# Mutating a nanobody against an ANKRD10-like protein

The target is mammalian cDNA FLJ38764 fis, clone KIDNE2014298, highly similar to ankyrin repeat domain-containing protein 10.

Target sequence: MSAAGAGAGVEAGFSSEELLSLRFPLHRACRDGDLATLCSLLQQTPHAHLASEDSFYGWTPVHWAAHFGKLECLVQLVRAGATLNVSTTRYAQTPAHIAAFGGHPQCLVWLIQAGMASA

Starting nanobody, numbered sequentially: QVQLVESGGGLVQAGDSLRLSCAASGRTFSTKAVAWFRQAPGKEREFVAAIIISSGSTYYADSVRGRFTISKDNAKNTVNLRMNSLKSEDTAIYYCAASDGVDPRYIEEAIMYSYWGQGTQVTVSS

Predicted starting complex, target first:
Amino acid sequence: MSAAGAGAGVEAGFSSEELLSLRFPLHRACRDGDLATLCSLLQQTPHAHLASEDSFYGWTPVHWAAHFGKLECLVQLVRAGATLNVSTTRYAQTPAHIAAFGGHPQCLVWLIQAGMASA
Amino acid sequence: QVQLVESGGGLVQAGDSLRLSCAASGRTFSTKAVAWFRQAPGKEREFVAAIIISSGSTYYADSVRGRFTISKDNAKNTVNLRMNSLKSEDTAIYYCAASDGVDPRYIEEAIMYSYWGQGTQVTVSS
């Protein structure tokens, strides 16, 4: 019952965790709530890369932070210019949908409120 | 902030039973899923079993279905893996892992788990 069918590609010689760390460090920092690493990476990250989809699920860093309930990471991503209402390419999932799916009402409320303020 | 410590590993003979425990503490309301993975020498880490904390729903790899049982003990704040009818192929380091998110579609994916114990060795001799 692997999620390999979610469009993830595994490079030869790398486990999924190694690939996440090597190719998607921003996403991993958001999964883990590693705010120090996130902030360090954001200093080096071009604005266009804030919406990069991973090769596993097509999630952006905002989706990872939302799914795992990492509110402080969400705040820092938005402060760095990440778009809140980006839908994933594969399943058209918004960050709010992912926060609800992950069971994180504080992130869901924050995302709704931040989206209303920008509207 | 979730701290995981495994216990209960050891050397047993084929056909024996063993019970692993994972003590999970810290932010209990943020932990949504707990799983066991295992890694044999020279092999990739593979999914064994998972439990969704809120619903109690359980998931098993095909190789262990019917032999292993994952359960939670709310009084002790532990997640346990009872392993019956052990085979030499079950020899591995067993890791407890926890996630702050839950998605049944990806419950078997190691990258969905942020918190990992140090592992406990299970060795099944013939």
């Amino acid at each position: 019952m692997s999620a390999a069918g979610a469009g993830a590609g595994v490079e030869a010689g790398f486990s999924s965790e190694e690939l996440l760390s090597l190719r998607f460090p921003l996403h991993r920092a958001c999964r883990d709530g590693d705010l120090a690493t996130l902030c360090s990476l954001l200093q080096q990250t071009p604005h266009a890369h804030l919406a990069s989809e991973d090769s596993f699920y097509g999630w952006t860093p905002v989706h990872w932070a939302a799914h795992f309930g990492k509110l402080e990471c969400l705040v820092q991503l938005v402060r760095a210019g990440a778009t809140l209402n980006v839908s994933t390419t594969r399943y058209a999932q918004t960050p709010a949908h992912i926060a609800a799916f992950g069971g994180h009402p504080q992130c869901l409320v924050w995302l709704i409120q931040a989206g209303m303020a920008s509207a | 902030q979730v701290q995981l410590v495994e216990s209960g590993g050891g050397l047993v003979q084929a056909g024996d039973s063993l019970r692993l425990s994972c003590a999970a503490s810290g932010r209990t309301f943020s932990t949504k899923a707990v799983a066991w993975f295992r890694q044999a020498p020279g092999k990739e880490r593979e999914f064994v079993a998972a439990i969704i904390i809120s619903s109690g729903s359980t998931y098993y790899a095909d190789s262990v279905r019917g032999r292993f049982t994952i359960s939670k003990d709310n009084a002790k704040n532990t997640v346990n893996l009872r392993m019956n009818s052990l085979k030499s192929e079950d020899t591995a380091i067993y890791y407890c892992a926890a996630s702050d998110g839950v998605d049944p579609r990806y419950i078997e994916e190691a990258i969905m788990y942020s918190y990992w114990g140090q592992g406990t060795q299970v060795t099944v001799s013939s």

All structures and binding effects here come from computational prediction, not laboratory measurement.

## CDR3 and the target's aromatic residues

In the binder's CDR3 loop, D100 forms a salt bridge with target K70, rests against F68 and makes a backbone hydrogen bond to H104. Binder M112 lies against target Y57, W59, W64 and F68. Is there any binding benefit from D100->Y/M112->L? None: the pair is a predicted liability. L112 keeps those aromatic neighbours and adds H67, but Y100 touches only H104. The binder shifts, losing hydrogen bonds to target G103 and R31. The missing salt bridge is a plausible cause, so the starting sequence remains the working design.

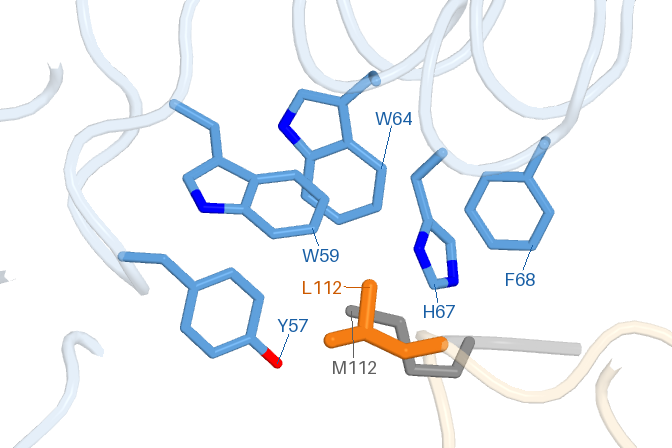
M112->L beside target Y57, W59, W64, H67 and F68, with the old side chain gray, the new one orange and target residues blue. Dashes in these pictures mark polar contacts in a single prediction; a bond that most other predictions lack is treated as absent in the text.

Binder G101 grazes target H67, F68, G102 and H104, while I111 nestles among S16, E17, F56, Y57 and W64, its backbone hydrogen-bonded to R31. What does G101->L/I111->M do to binding? It sharply weakens predicted binding, leaving no reliable pose. Leucine may crowd the glycine's space, or flexible methionine may fit less well than branched isoleucine.

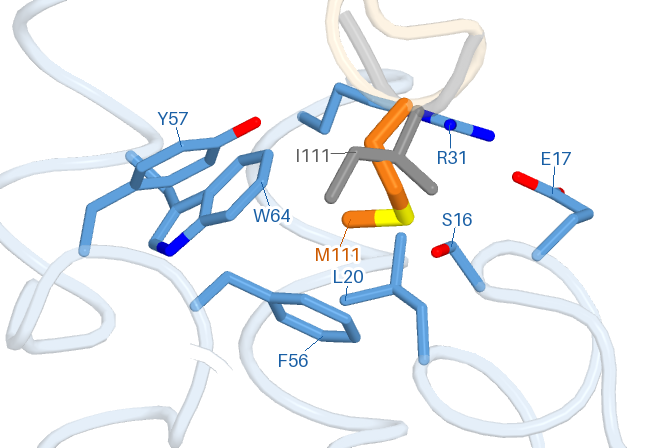
I111->M, overlaid on the earlier pose, near target S16, E17, R31, F56, Y57 and W64.

Binder Y106 leans on target Y57 and W59, and S114 hydrogen-bonds to R31 and D32. What consequence does Y106->E/S114->G have for binding? Predicted binding becomes much weaker, with no dependable placement. Glycine has no hydroxyl to offer, and glutamate puts a charge beside aromatic rings; either could be responsible.

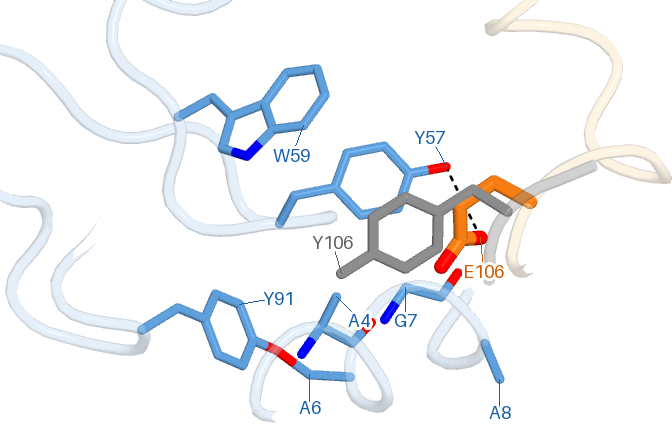
Y106->E near target Y57, W59 and Y91.

## Along the flanks of CDR3

Binder R105 only brushes target Q93 and F101, and Y113 only brushes R31. Does R105->Y/Y113->D do anything to binding at all? Yes, it greatly weakens modelled binding, and the pose becomes uncertain. Such light contacts do not explain the loss. One of these residues may help shape the loop.

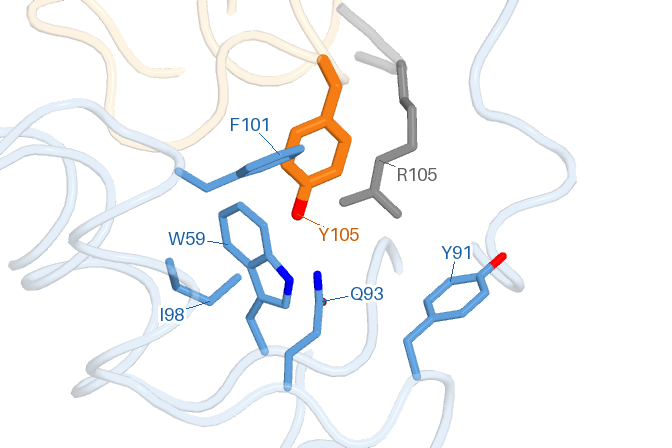
R105->Y, overlaid on the earlier pose, near target W59, Y91, Q93 and F101.

The next mutant again replaces binder R105, along with E108, which has no lasting target contact. Would you keep R105->F/E108->I or drop it? Drop it, since predicted binding suffers. Neither new side chain settles against the target, and binder I111 loses touch with E17. The mutant seems to add hydrophobic surface without burying it against a partner.

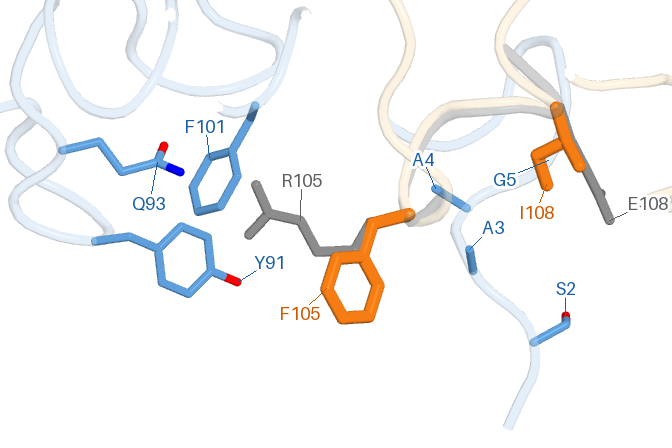
R105->F/E108->I near target Y91, Q93 and F101.

Binder S99 skims target F68, and S114 bonds to the R31/D32 pair. What would you expect from S99->Y/S114->G? Expect much weaker binding, as the prediction finds no convincing pose. Both mutants carrying G114 fare badly, which casts suspicion on losing the serine, though a bulky Y99 could also interfere.

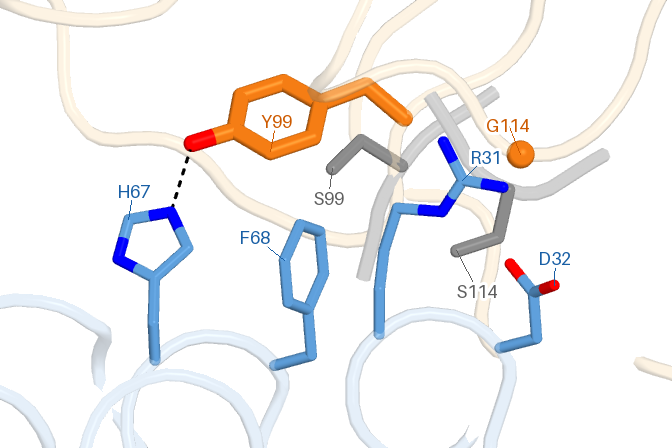
S99->Y/S114->G near target R31, D32, H67 and F68.

Binder D103 rests on target F101, while E108 stays clear of the target. Is any benefit predicted from D103->I/E108->H? No benefit and no real harm, so the working design stays. The pose shifts: I103 makes a backbone hydrogen bond with target G102, and binder V102 gains H67, F68 and G102. H108 finds no partner. Meanwhile, binder K32 loses its bond to target G103, and D100 loses its H104 bond and its packing against K70. Gains and losses appear to cancel.

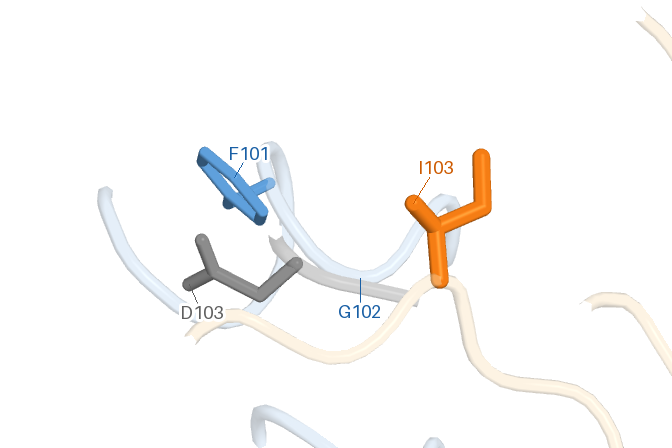
D103->I near target F101 and G102, with the old binder overlaid on the new pose.

Binder I111 occupies its niche by target F56 and Y57, with S114 nearby at R31 and D32. What does I111->F/S114->K do to binding? Computed binding falls steeply, and no trustworthy pose remains. Phenylalanine may be too large for the niche, while lysine replaces a short hydrogen bonder with a long cation near R31.

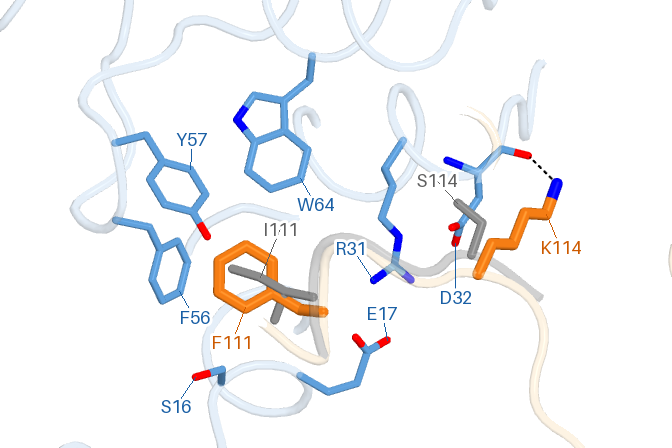
I111->F/S114->K near target S16, E17, R31, D32, F56, Y57 and W64.

## Around target Y57 and R31

Binder I52, in CDR2, makes no steady target contact, whereas Y106 touches Y57 and W59. How does I52->T/Y106->N affect binding? Predicted binding becomes stronger, and this mutant becomes the working design. T52 stays off the target, N106 touches only Y57, and I111 loses E17, so the contacts do not explain the gain. Smaller polar residues might let the loops settle more comfortably, but neither mutation can be credited alone.

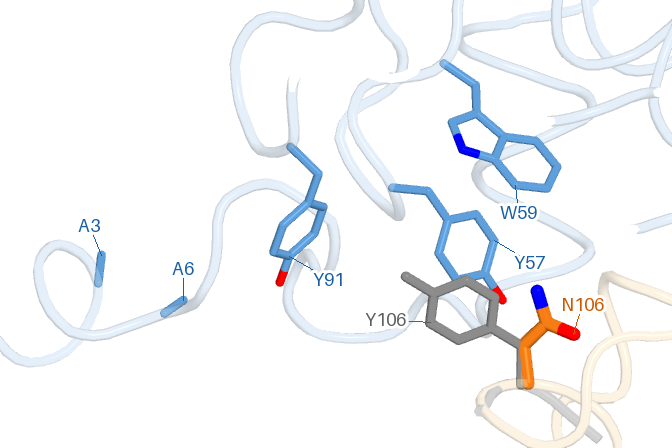
Y106->N near target Y57, W59 and Y91.

In this working design, binder V102 lightly touches target H67, F101 and G102, and E109 grazes Y57. Does V102->A/E109->Y change binding at all? Yes, it is predicted to weaken it severely, with no well-defined pose. The sparse contacts give little explanation, though tyrosine may be too bulky at 109, or valine may support the loop.

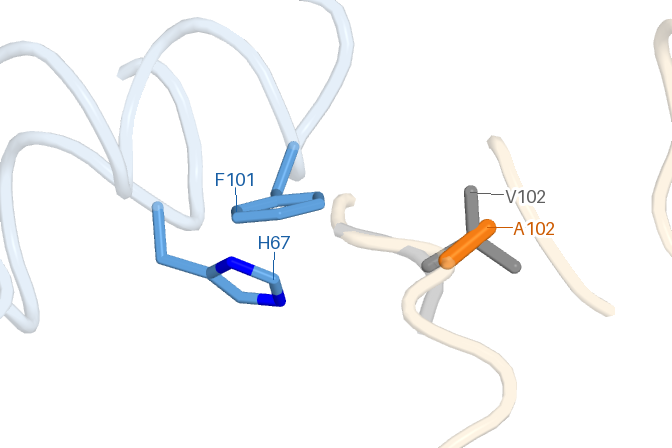
V102->A near target H67 and F101.

Binder E109 sits at the edge of target Y57, and S114 still hydrogen-bonds to R31 and D32. Would you keep E109->M/S114->E? Drop it: modelled binding suffers heavily and the binder cannot be placed reliably. Glutamate at 114 could be repelled by D32. Glycine, lysine and glutamate there all accompany large losses, suggesting a need for a small hydroxyl, although each comes with a second mutation.

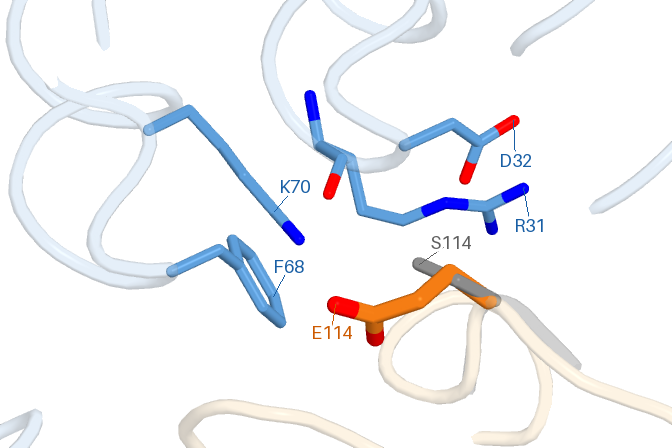
S114->E, overlaid on the earlier pose, near target R31, D32, F68 and K70.

Binder I111 now lies against target S16, F56 and Y57, the ring that E109 grazes. What would you expect from E109->K/I111->E? Expect far weaker binding, with no credible pose. Partly burying a carboxylate against aromatic rings is probably costly, and the charge reversal at 109 may add to the damage.

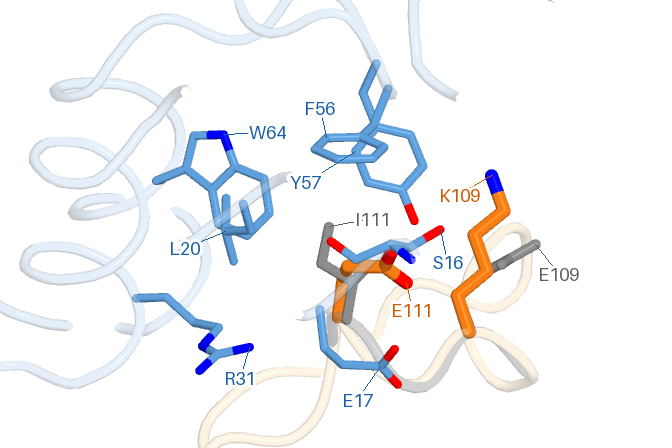
E109->K/I111->E, overlaid on the earlier pose, near target S16, E17, L20, F56 and Y57.

Binder E109 and Y113 have only glancing contacts, with target Y57 and R31 respectively. Does E109->D/Y113->N bring any benefit? None: it is a major predicted liability, and the pose is unresolved. Both mutants that replace Y113 fare this way, hinting that its ring supports the loop between M112 and S114.

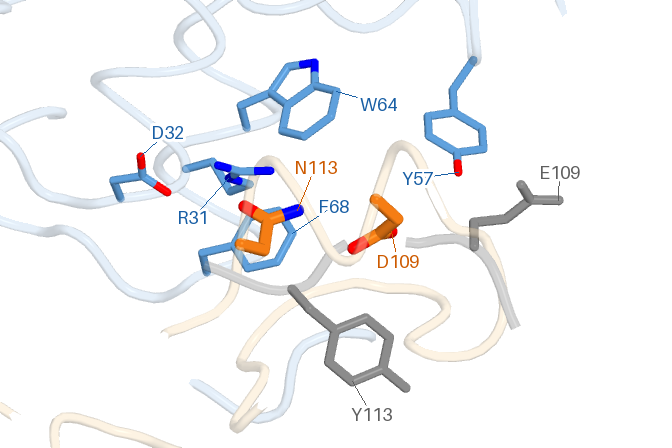
E109->D/Y113->N, overlaid on the earlier pose, near target R31, D32, Y57, W64 and F68.

## Beside the target helix carrying S16 and E17

Binder S30, in CDR1, just reaches target H104, and A110 just reaches R31. What does S30->G/A110->S do to binding? Nothing notable; predicted binding holds steady and the working design is retained. G30 has no lasting contact, while S110 touches and hydrogen-bonds to target E17. That bond may do little more than replace one with water.

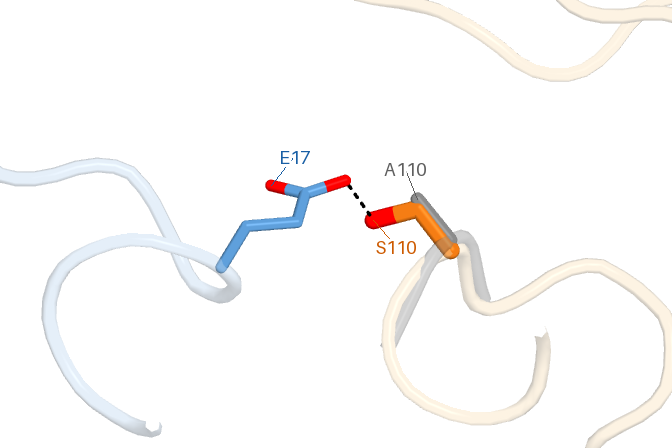
A110->S beside target E17.

Binder D103 now only skirts target H67, while I111 sits against S16, F56 and Y57. What follows from D103->N/I111->D? Predicted binding becomes much weaker, without a reliable pose. Asparagine is the milder substitution, so charge in the nonpolar niche is the likelier cause. Every mutant replacing I111 does badly, suggesting that shape matters as well as hydrophobicity.

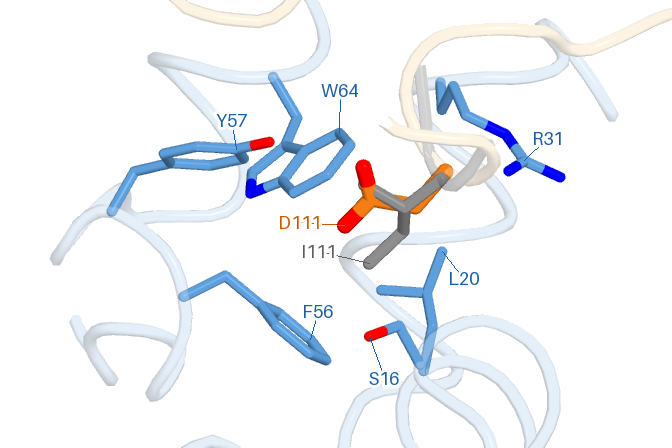
I111->D, overlaid on the earlier pose, near target S16, L20, R31, F56 and Y57.

Binder E109 brushes target Y57, and A110 brushes R31. Does E109->D/A110->V do anything to binding? Yes, it strengthens predicted binding, and both mutations join the working design. D109 hydrogen-bonds to Y57, V110 rests against E17, and I111 regains E17. The shorter acid probably meets the tyrosine at a better distance, while valine fills space beside the helix. Their shares cannot be separated, but D109's presence here points to Y113->N as the trouble in the earlier pairing.

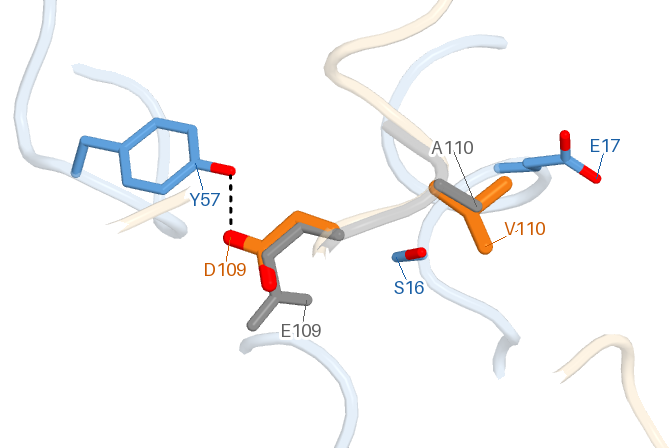
E109->D/A110->V near target S16, E17 and Y57.

## The interface as a whole

The best design carries I52->T/Y106->N/E109->D/A110->V. Its predicted binding is far better than that of the start, with moderate confidence in the modelled interface.

Final sequence: QVQLVESGGGLVQAGDSLRLSCAASGRTFSTKAVAWFRQAPGKEREFVAAITISSGSTYYADSVRGRFTISKDNAKNTVNLRMNSLKSEDTAIYYCAASDGVDPRNIEDVIMYSYWGQGTQVTVSS

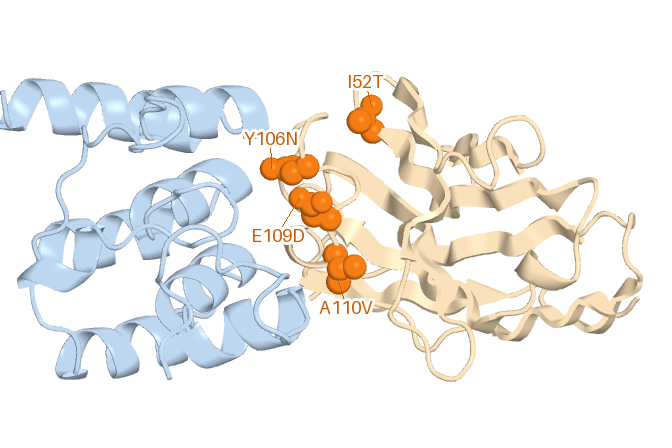
The final complex, with the target pale blue, the binder pale orange and the mutated side chains as orange spheres.

The predictions favor a hydrophobic CDR3 centre: branched I111 against target S16, E17, L20, F56 and Y57, and M112 against Y57, W64 and F68. Polar anchors surround it, with binder D100 pairing with target K70, S114 bonding to R31 and D32, and K32 bonding to the backbone of G103. At the rim, they favor compact binder residues: N106 and acidic D109 beside target Y57, and V110 beside E17. T52 accompanies these without touching the target.

They disfavor charge or altered shape at binder position 111, replacing S114 or Y113, giving up the D100 salt bridge, and adding hydrophobic side chains that find no partner. Because the mutations come in pairs, each single-position preference remains an inference.